Nanobody designs against a DUF6894 protein

The target is a DUF6894 domain-containing protein from Bradyrhizobium.

Target sequence: MPRYFFHIHDGHSVLDDVGLDLPDISAARTTAIELSGEILKHDVMDPLLHYISWQVEVSDSPELGGRSLFVLQFSVEG

Starting nanobody, numbered sequentially along the chain: EVQLVESGGGVVQPGGSLRLSCAASGFTSSFYSMYWYRQAAGIERELIAAIYRNGRTAYVDSVKGRFTISRDNSENTMYLQMNSLRAEDTGLYYCARLELILLPRPLPEFYESWGQGTLVTVSS

Modelled complex:
């Protein structure tokens, strides 16, 4: 199985140095959407968090400079 | 499992200062946020300050400008500097830590850890 890495960027980068073995890119996209959903669910319950802007990058590398396969961007302005 | 221990509470006069500490031990990750809550007698626990994954901080209006949250990742310790203390700041102060853990299966999860609290009394 290919291994996919799920990096989170919100003005600062948090790199996934473990990764997840998944059968294909479609499975990686589903995982990225689910991860984004969990982060969003928690973010919307935080009464002090008034600005949301972050992305989940799916990469083939545990490090910066790898190939970015796709990115999910989420932002809420109020 | 992460364990949190608060310290630094005590009795202080109005206008005084205290610095609270929250030490984390056990398994920790670099992908976390930390929080201070306080609970006055007969009132629900209130979130008062946060330091997020990216280092940004946020405060409720009643403490903004008087309280400062910070952390020292090398010591796994979070602090709350409390200045210009008022009688209404009296209460039990809790720290909390929220970690995001990426797991193969099941879905990614947030793990929440709480301290037992440290008492702050502001009395004239």
């Amino acid at each position: 199985m290919p291994r996919y890495f799920f990096h989170i960027h919100d003005g600062h980068s948090v790199l996934d140095d473990v990764g997840l073995d998944l059968p294909d890119i479609s499975a990686a996209r589903t995982t990225a959407i689910e991860l984004s959903g969990e982060i969003l669910k928690h973010d919307v319950m935080d009464p002090l968090l008034h600005y949301i802007s972050w992305q989940v990058e799916v990469s083939d590398s545990p490090e910066l400079g790898g190939r970015s396969l796709f990115v999910l961007q989420f932002s809420v302005e109020g | 499992e992460v364990q949190l221990v608060e310290s630094g509470g005590g009795v202080v006069q109005p206008g005084g200062s205290l610095r609270l500490s929250c030490a984390a031990s056990g398994f920790t990750s670099s992908f976390y946020s930390m929080y201070w809550y306080r609970q006055a007698a007969g009132i629900e626990r209130e979130l008062i300050a946060a330091i997020y994954r990216n280092g940004r901080t946020a405060y409720v209006d009643s403490v903004k400008g008087r309280f400062t949250i910070s952390r020292d990742n090398s010591e796994n310790t979070m602090y709350l500097q409390m200045n210009s203390l008022r009688a209404e700041d009296t209460g039990l102060y809790y720290c909390a830590r929220l970690e995001l853990i990426l797991l193969p299966r099941p879905l990614p999860e947030f793990y929440e850890s709480w301290g037992q609290g440290t008492l702050v009394t502001v009395s004239s």

Every structure and outcome here is a computed prediction, and none has been confirmed by experiment.

Design 1. Problem: The starting nanobody is the first working design. In its CDR2, Y52 hydrogen-bonds to target D46 and lies against target L49, while N54 hydrogen-bonds to the backbone of target D10. Are Y52W and N54E bad news for predicted binding? Solution: Yes, they are bad news, and both are dropped. The model cannot place this binder reliably. Tryptophan lacks the tyrosine hydroxyl, and glutamate may repel target D10, so either could be responsible.

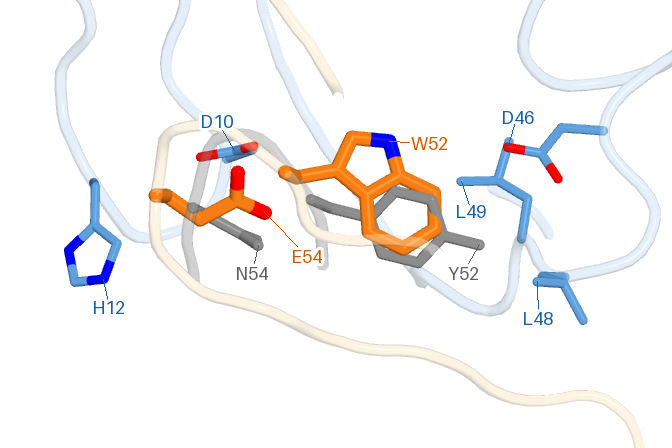
Y52W and N54E near target D10, D46 and L49, with old side chains gray, new ones orange and target residues blue. Throughout, dashed lines are the polar contacts of just the one model drawn; the discussion ignores those that don't recur across predictions.

Design 2. Problem: In CDR3, L98 rests against target H42 and L107 against target E34. Indicate whether L98N with L107N raises, lowers or preserves predicted binding. Solution: The pair lowers it and is dropped. No dependable complex emerges, perhaps because polar asparagines replace the leucines' nonpolar surface.

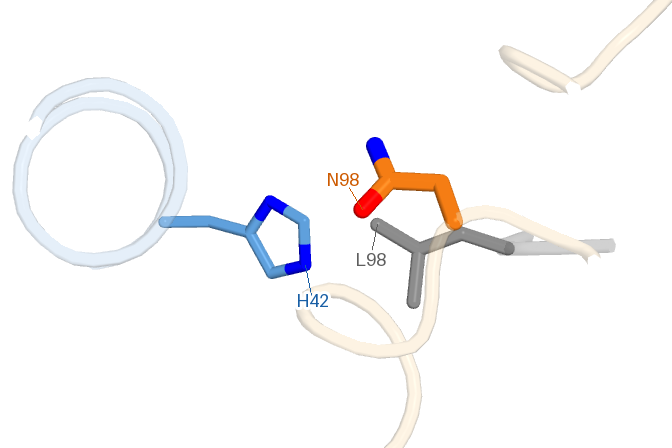
L98N beside target H42, with the variant overlaid on the earlier pose.

Design 3. Problem: In CDR2, R53 forms a salt bridge with target D10, and Y59 grazes target L48. Suppose R53S and Y59R are swapped in. Would that be an upgrade for predicted binding? Solution: Yes, an upgrade, and this becomes the working design. Binder S53 only brushes target D10, H12 and V14, and R59 grazes target L48. These contacts do not explain the gain, which comes despite a lost salt bridge.

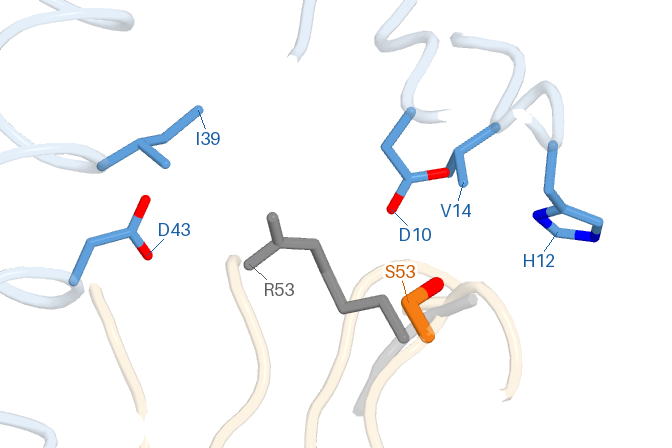
R53S near target D10, H12 and V14.

Design 4. Problem: A50 in CDR2 just reaches target L48. Would the A50M variant be preferred over the working design for engaging the target? Solution: No, the working design is predicted to bind far better. The variant has no trustworthy placement, possibly because methionine needs more room than this site offers.

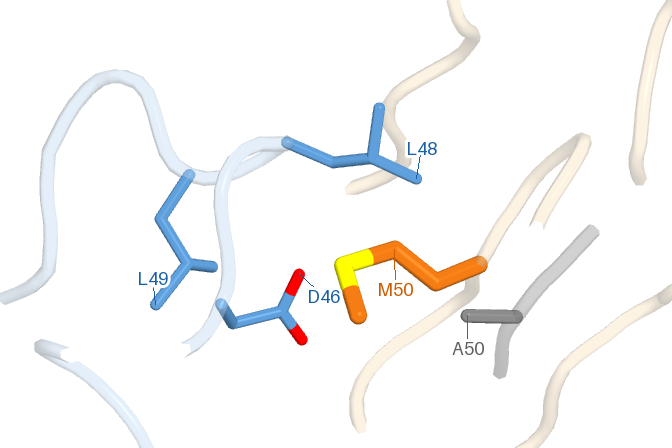
A50M near target D46, L48 and L49.

Design 5. Problem: Y52 in CDR2 contacts target D46 and L49, hydrogen-bonding to the aspartate. Is the effect of Y52L on predicted affinity positive, negative or null? Solution: Strongly negative, so Y52 stays. The new contacts are uncertain, but leucine has neither a ring nor a hydroxyl, which suggests that hydrophobic bulk alone is insufficient here.

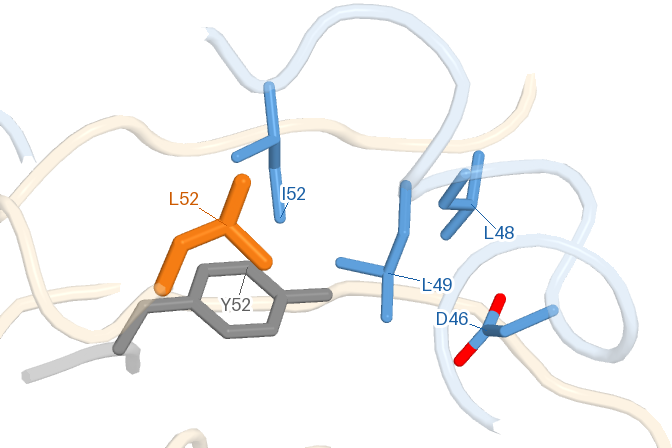
Y52L near target D46, L49 and I52.

Design 6. Problem: S33 in CDR1 has no lasting target contact, R56 in CDR2 leans on target Y51, and R105 in CDR3 skims target L20. Are S33K, R56Y and R105G bad news for predicted binding? Solution: No, they are good news, and all three enter the working design. K33 forms a salt bridge with target D43, Y56 rests on target Y51, and G105 skims target L20 and T31. Binder S30, P106 and P108 gain contacts with target H12, F6 and I39, respectively, while L107 and F110 lose target E34 and E38. Charge pairing, aromatic packing and a more flexible loop could each contribute.

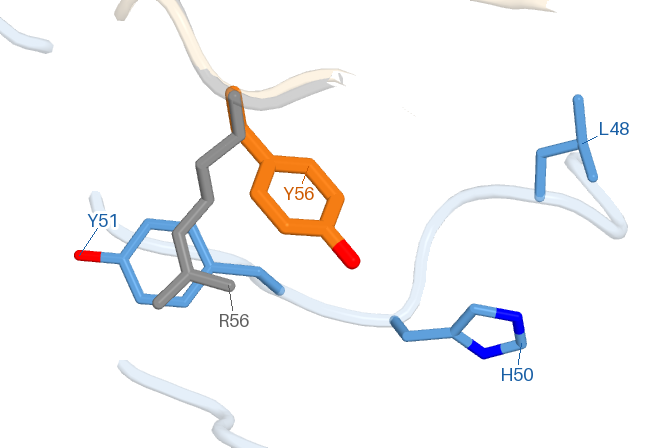
R56Y near target L48, H50 and Y51, with the old binder overlaid on the new pose.

Design 7. Problem: F110 in CDR3 covers I39 and H42 on a target helix. Indicate whether F110L raises, lowers or preserves predicted binding. Solution: It lowers it sharply, so F110 stays. L110 retains only target H42, and more distant contacts fade, including that of binder Y56 with target Y51. The broad ring probably spans the two helix residues in a way leucine cannot.

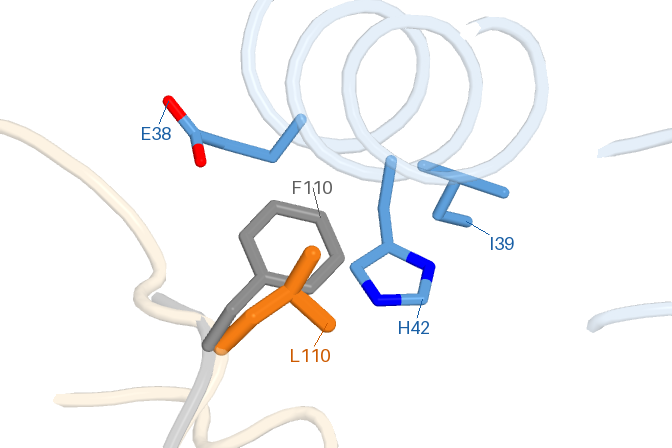
F110L near target E38, I39 and H42, with the old binder overlaid on the new pose.

Design 8. Problem: In CDR3, L98 meets target H42, and L102 nestles among target I8, D16 and L35. Would a variant with L98H and L102I be preferred over the working design? Solution: No, predicted binding is about equal, and neither edit is kept. H98 scarcely reaches target H42 and I102 keeps only target I8, but binder K33 gains a hydrogen bond to target H42. That bond may offset the thinner packing.

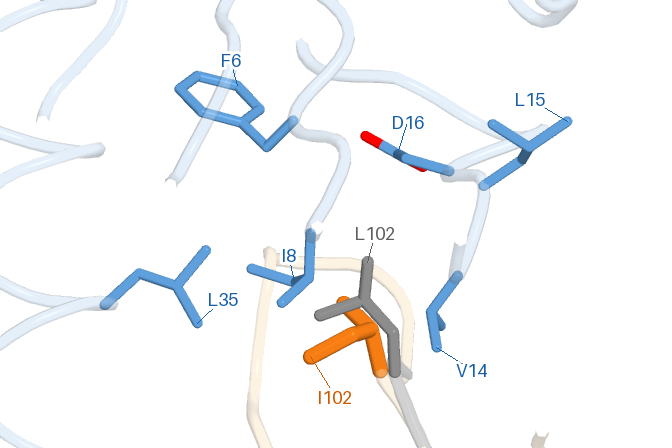
L102I near target I8, D16 and L35.

Design 9. Problem: L100 and L102 in CDR3 both touch target I8, and L102 also meets target D16 and L35. Is the effect of L100I with L102E on predicted affinity positive, negative or null? Solution: Strongly negative, and both are dropped. I100 contacts target I39, while E102 keeps target I8 but brings its negative charge close to target D16. Repulsion in a largely nonpolar patch is the likely cause, although L100I may contribute.

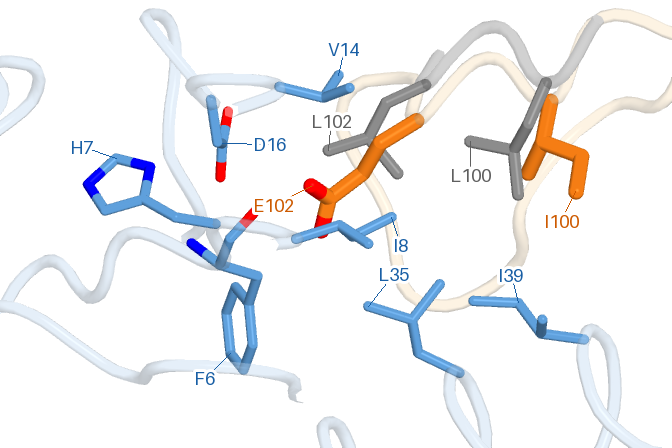
L102E and L100I near target I8, D16, L35 and I39.

Design 10. Problem: In CDR1, F31 sits against target I8, D10 and W54, and K33 pairs with target D43. In CDR2, Y52 hydrogen-bonds to target D46 and the backbone of target L49. Is the combined effect of F31R, K33N and Y52H on predicted affinity positive, negative or null? Solution: Negative, and none is kept. R31 only brushes target H12, N33 meets target L49, and H52 hydrogen-bonds to target D10. Added packing around target L49 apparently cannot replace the lost aromatic contacts and salt bridge.

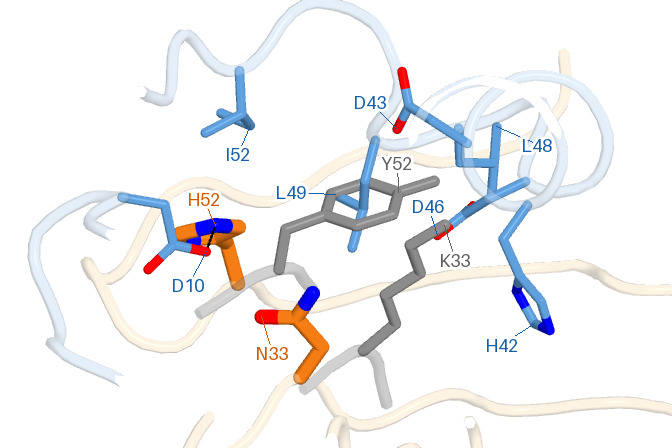
Y52H and K33N near target D10, D43, D46 and L49.

Design 11. Problem: F110 in CDR3 spans target I39 and H42. Is F110E bad news for predicted binding? Solution: Yes, very bad news, so F110 stays. E110 keeps target H42 but loses target I39, just as leucine does. The missing ring is the likely common cause, and nearby target E38 may also disfavor a negative charge.

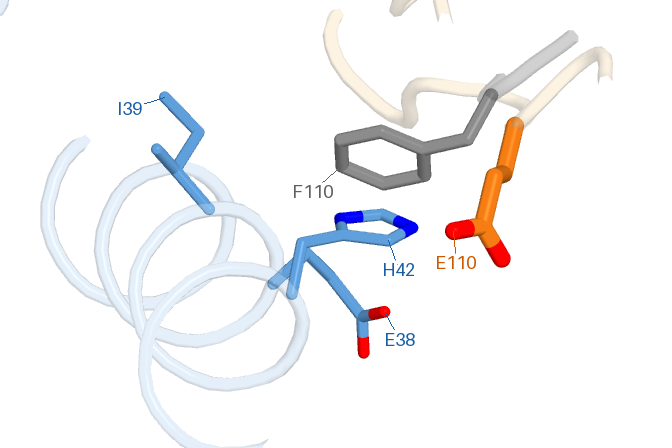
F110E near target E38, I39 and H42.

Design 12. Problem: A58 in CDR2 contacts target L48, while L98 and P104 in CDR3 contact target H42 and V18, respectively. Indicate whether combining A58L, L98V and P104H raises, lowers or preserves predicted binding. Solution: It lowers it, and all three are dropped. L58 reaches target H50 as well as L48, but V98 and H104 hardly meet their partners, and binder Y52 shifts away from target L49. These losses may outweigh the added contacts.

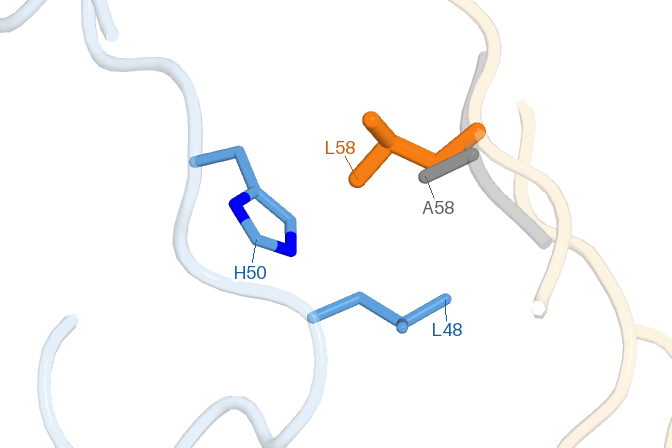
A58L near target L48 and H50.

Design 13. Problem: In CDR2, N54 touches target D10 and Y56 touches target Y51. P106 in CDR3 fits against target F6 and T31. Would swapping in N54S, Y56I and P106G be an upgrade for predicted binding? Solution: No, a large downgrade, and the working design stands. S54 and I56 keep the same partners, but G106 merely grazes target L20. Losing proline's packing and rigidity is a plausible cause, though this design does not separate the edits.

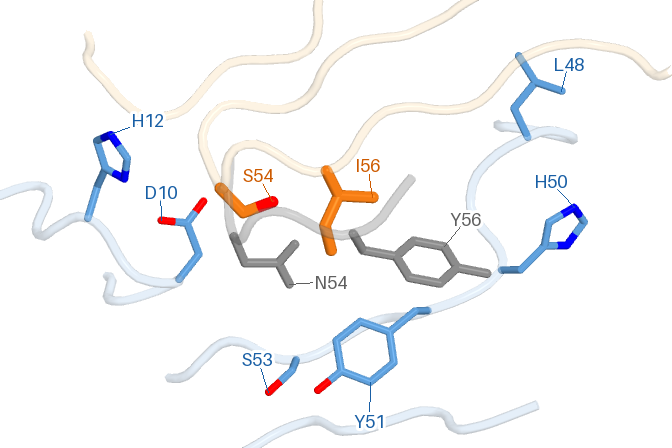
N54S and Y56I near target D10, H12 and Y51.

Design 14. Problem: N54 in CDR2 lies against target D10, and P106 in CDR3 against target F6 and T31. Would a variant with N54K and P106T be preferred for engaging the target? Solution: No, the working design is expected to bind far better. The modelled complex is too uncertain to interpret. Lysine may be too long despite its complementary charge, or CDR3 may again miss its proline.

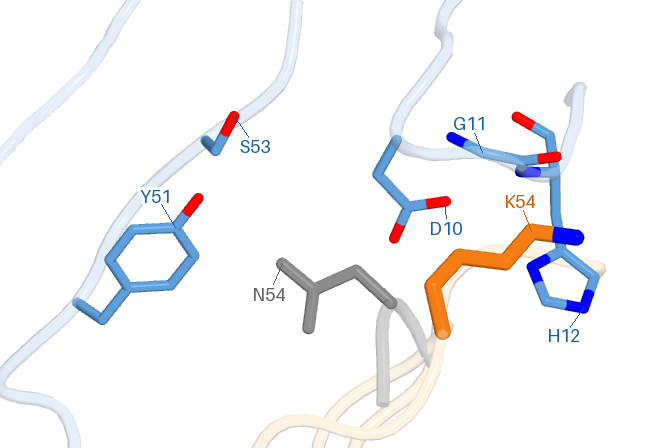
N54K near target D10, G11 and H12, with the variant overlaid on the earlier pose.

Design 15. Problem: G105 in CDR3 makes glancing contact with target L20 and T31. Is the effect of G105E on predicted affinity positive, negative or null? Solution: Strongly negative, so G105 stays. E105 finds no consistent partner, and its neighbor P106 loses target F6. Glycine may permit a turn that seats the proline, which would fit the absence of that contact with arginine at position 105 too.

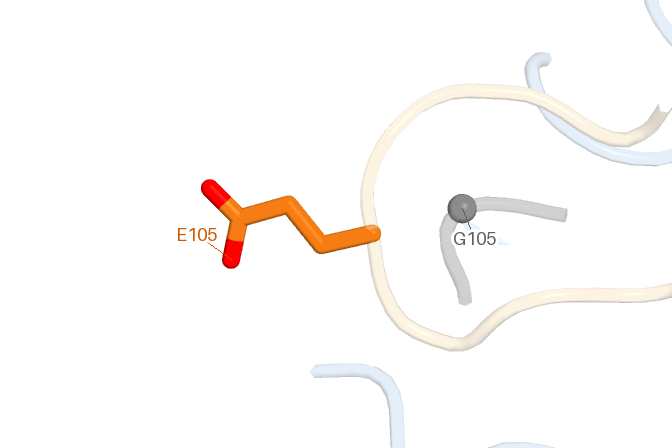
G105E, with the old binder overlaid on the new pose and no target residue close enough to draw.

Design 16. Problem: N54 in CDR2 rests against target D10. Is N54S alone bad news for predicted binding? Solution: No, it is good news, and it joins the working design. S54 keeps the contact and adds a backbone hydrogen bond to target D10. Binder L102 gains target V14, while L98 and P108 lose target H42 and I39. The smaller side chain may let the backbone approach more closely. The result also points to Y56I, P106G or both as the trouble in design 13.

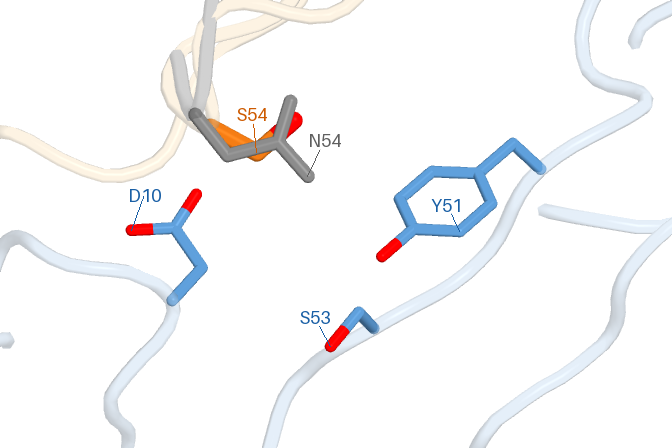
N54S near target D10, Y51 and S53.

Design 17. Problem: K33 in CDR1 pairs with target D43. In CDR2, A50 now sits against target L48, which R59 only brushes. Indicate whether combining K33T, A50W and R59L raises, lowers or preserves predicted binding. Solution: It lowers it greatly, and none is kept. The binder cannot be placed with confidence. Threonine cannot form the salt bridge, and tryptophan may crowd position 50, as suspected for methionine.

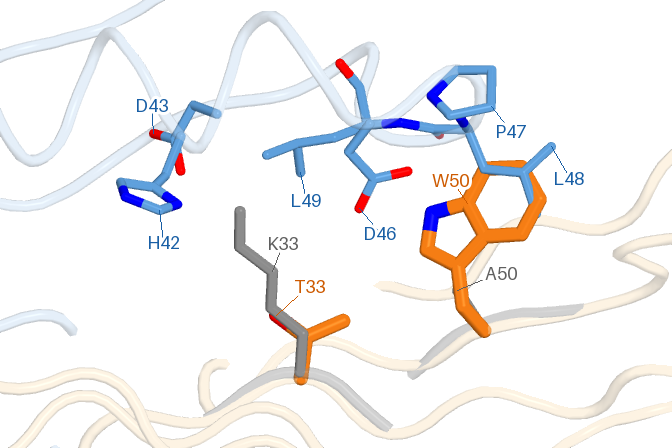
A50W and K33T near target D43, D46 and L48, with the variant overlaid on the earlier pose.

Design 18. Problem: F110 in CDR3 lies across target I39 and H42. Suppose F110K is swapped in. Would that be an upgrade for predicted binding? Solution: No, a large downgrade, so F110 stays. No reliable arrangement is found. Since nonpolar, acidic and basic replacements all fare badly, the ring's shape probably matters more than charge.

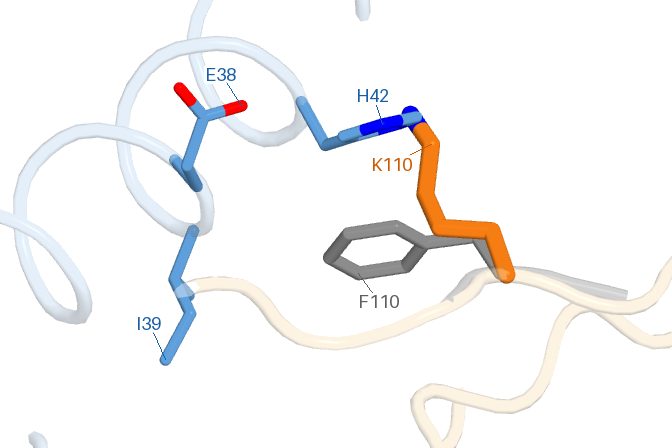
F110K near target E38, I39 and H42, with the variant overlaid on the earlier pose.

Design 16 is the best overall, carrying S33K, R53S, N54S, R56Y, Y59R and R105G. Its interface is confidently modelled, and it is predicted to bind far better than the start.

Final sequence: EVQLVESGGGVVQPGGSLRLSCAASGFTSSFYKMYWYRQAAGIERELIAAIYSSGYTARVDSVKGRFTISRDNSENTMYLQMNSLRAEDTGLYYCARLELILLPGPLPEFYESWGQGTLVTVSS

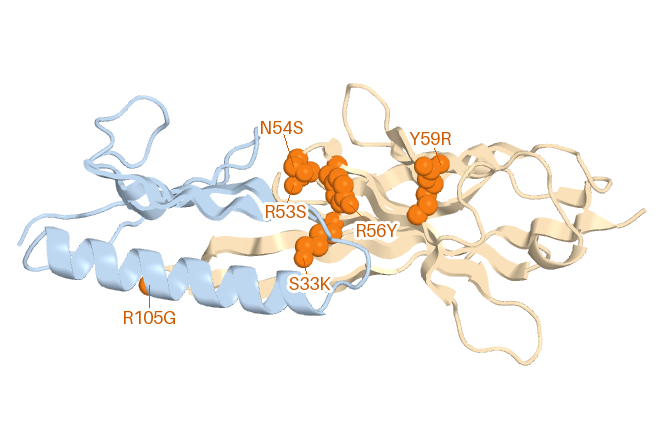
The whole final complex, with the target pale blue, the binder pale orange and side chains that differ from the start as orange spheres.

Against this target, the predictions favor a largely nonpolar contact surface on CDR3. It includes an aromatic F110 over target I39 and H42, and aliphatic side chains at binder positions 100 and 102 against target I8, L35 and I39. A flexible G105 is favored between P104 and P106, which cover target V18, F6 and T31.

In CDR1 and CDR2, they favor F31 against target I8 and W54, a positive K33 opposite target D43, Y52 hydrogen-bonded to target D46, and Y56 against target Y51. Small residues suit the rest, with A50 beside target L48 and binder S53 and S54 hydrogen-bonded to target D10. The evidence is clearest at binder positions 50, 52, 54, 105 and 110, where edits appear alone.

The predictions argue against bulk at position 50, removing the ring at 52 or 110, and glutamate at 105. With less certainty, they also disfavor replacing P106 or placing an acidic side chain at 102, next to target D16.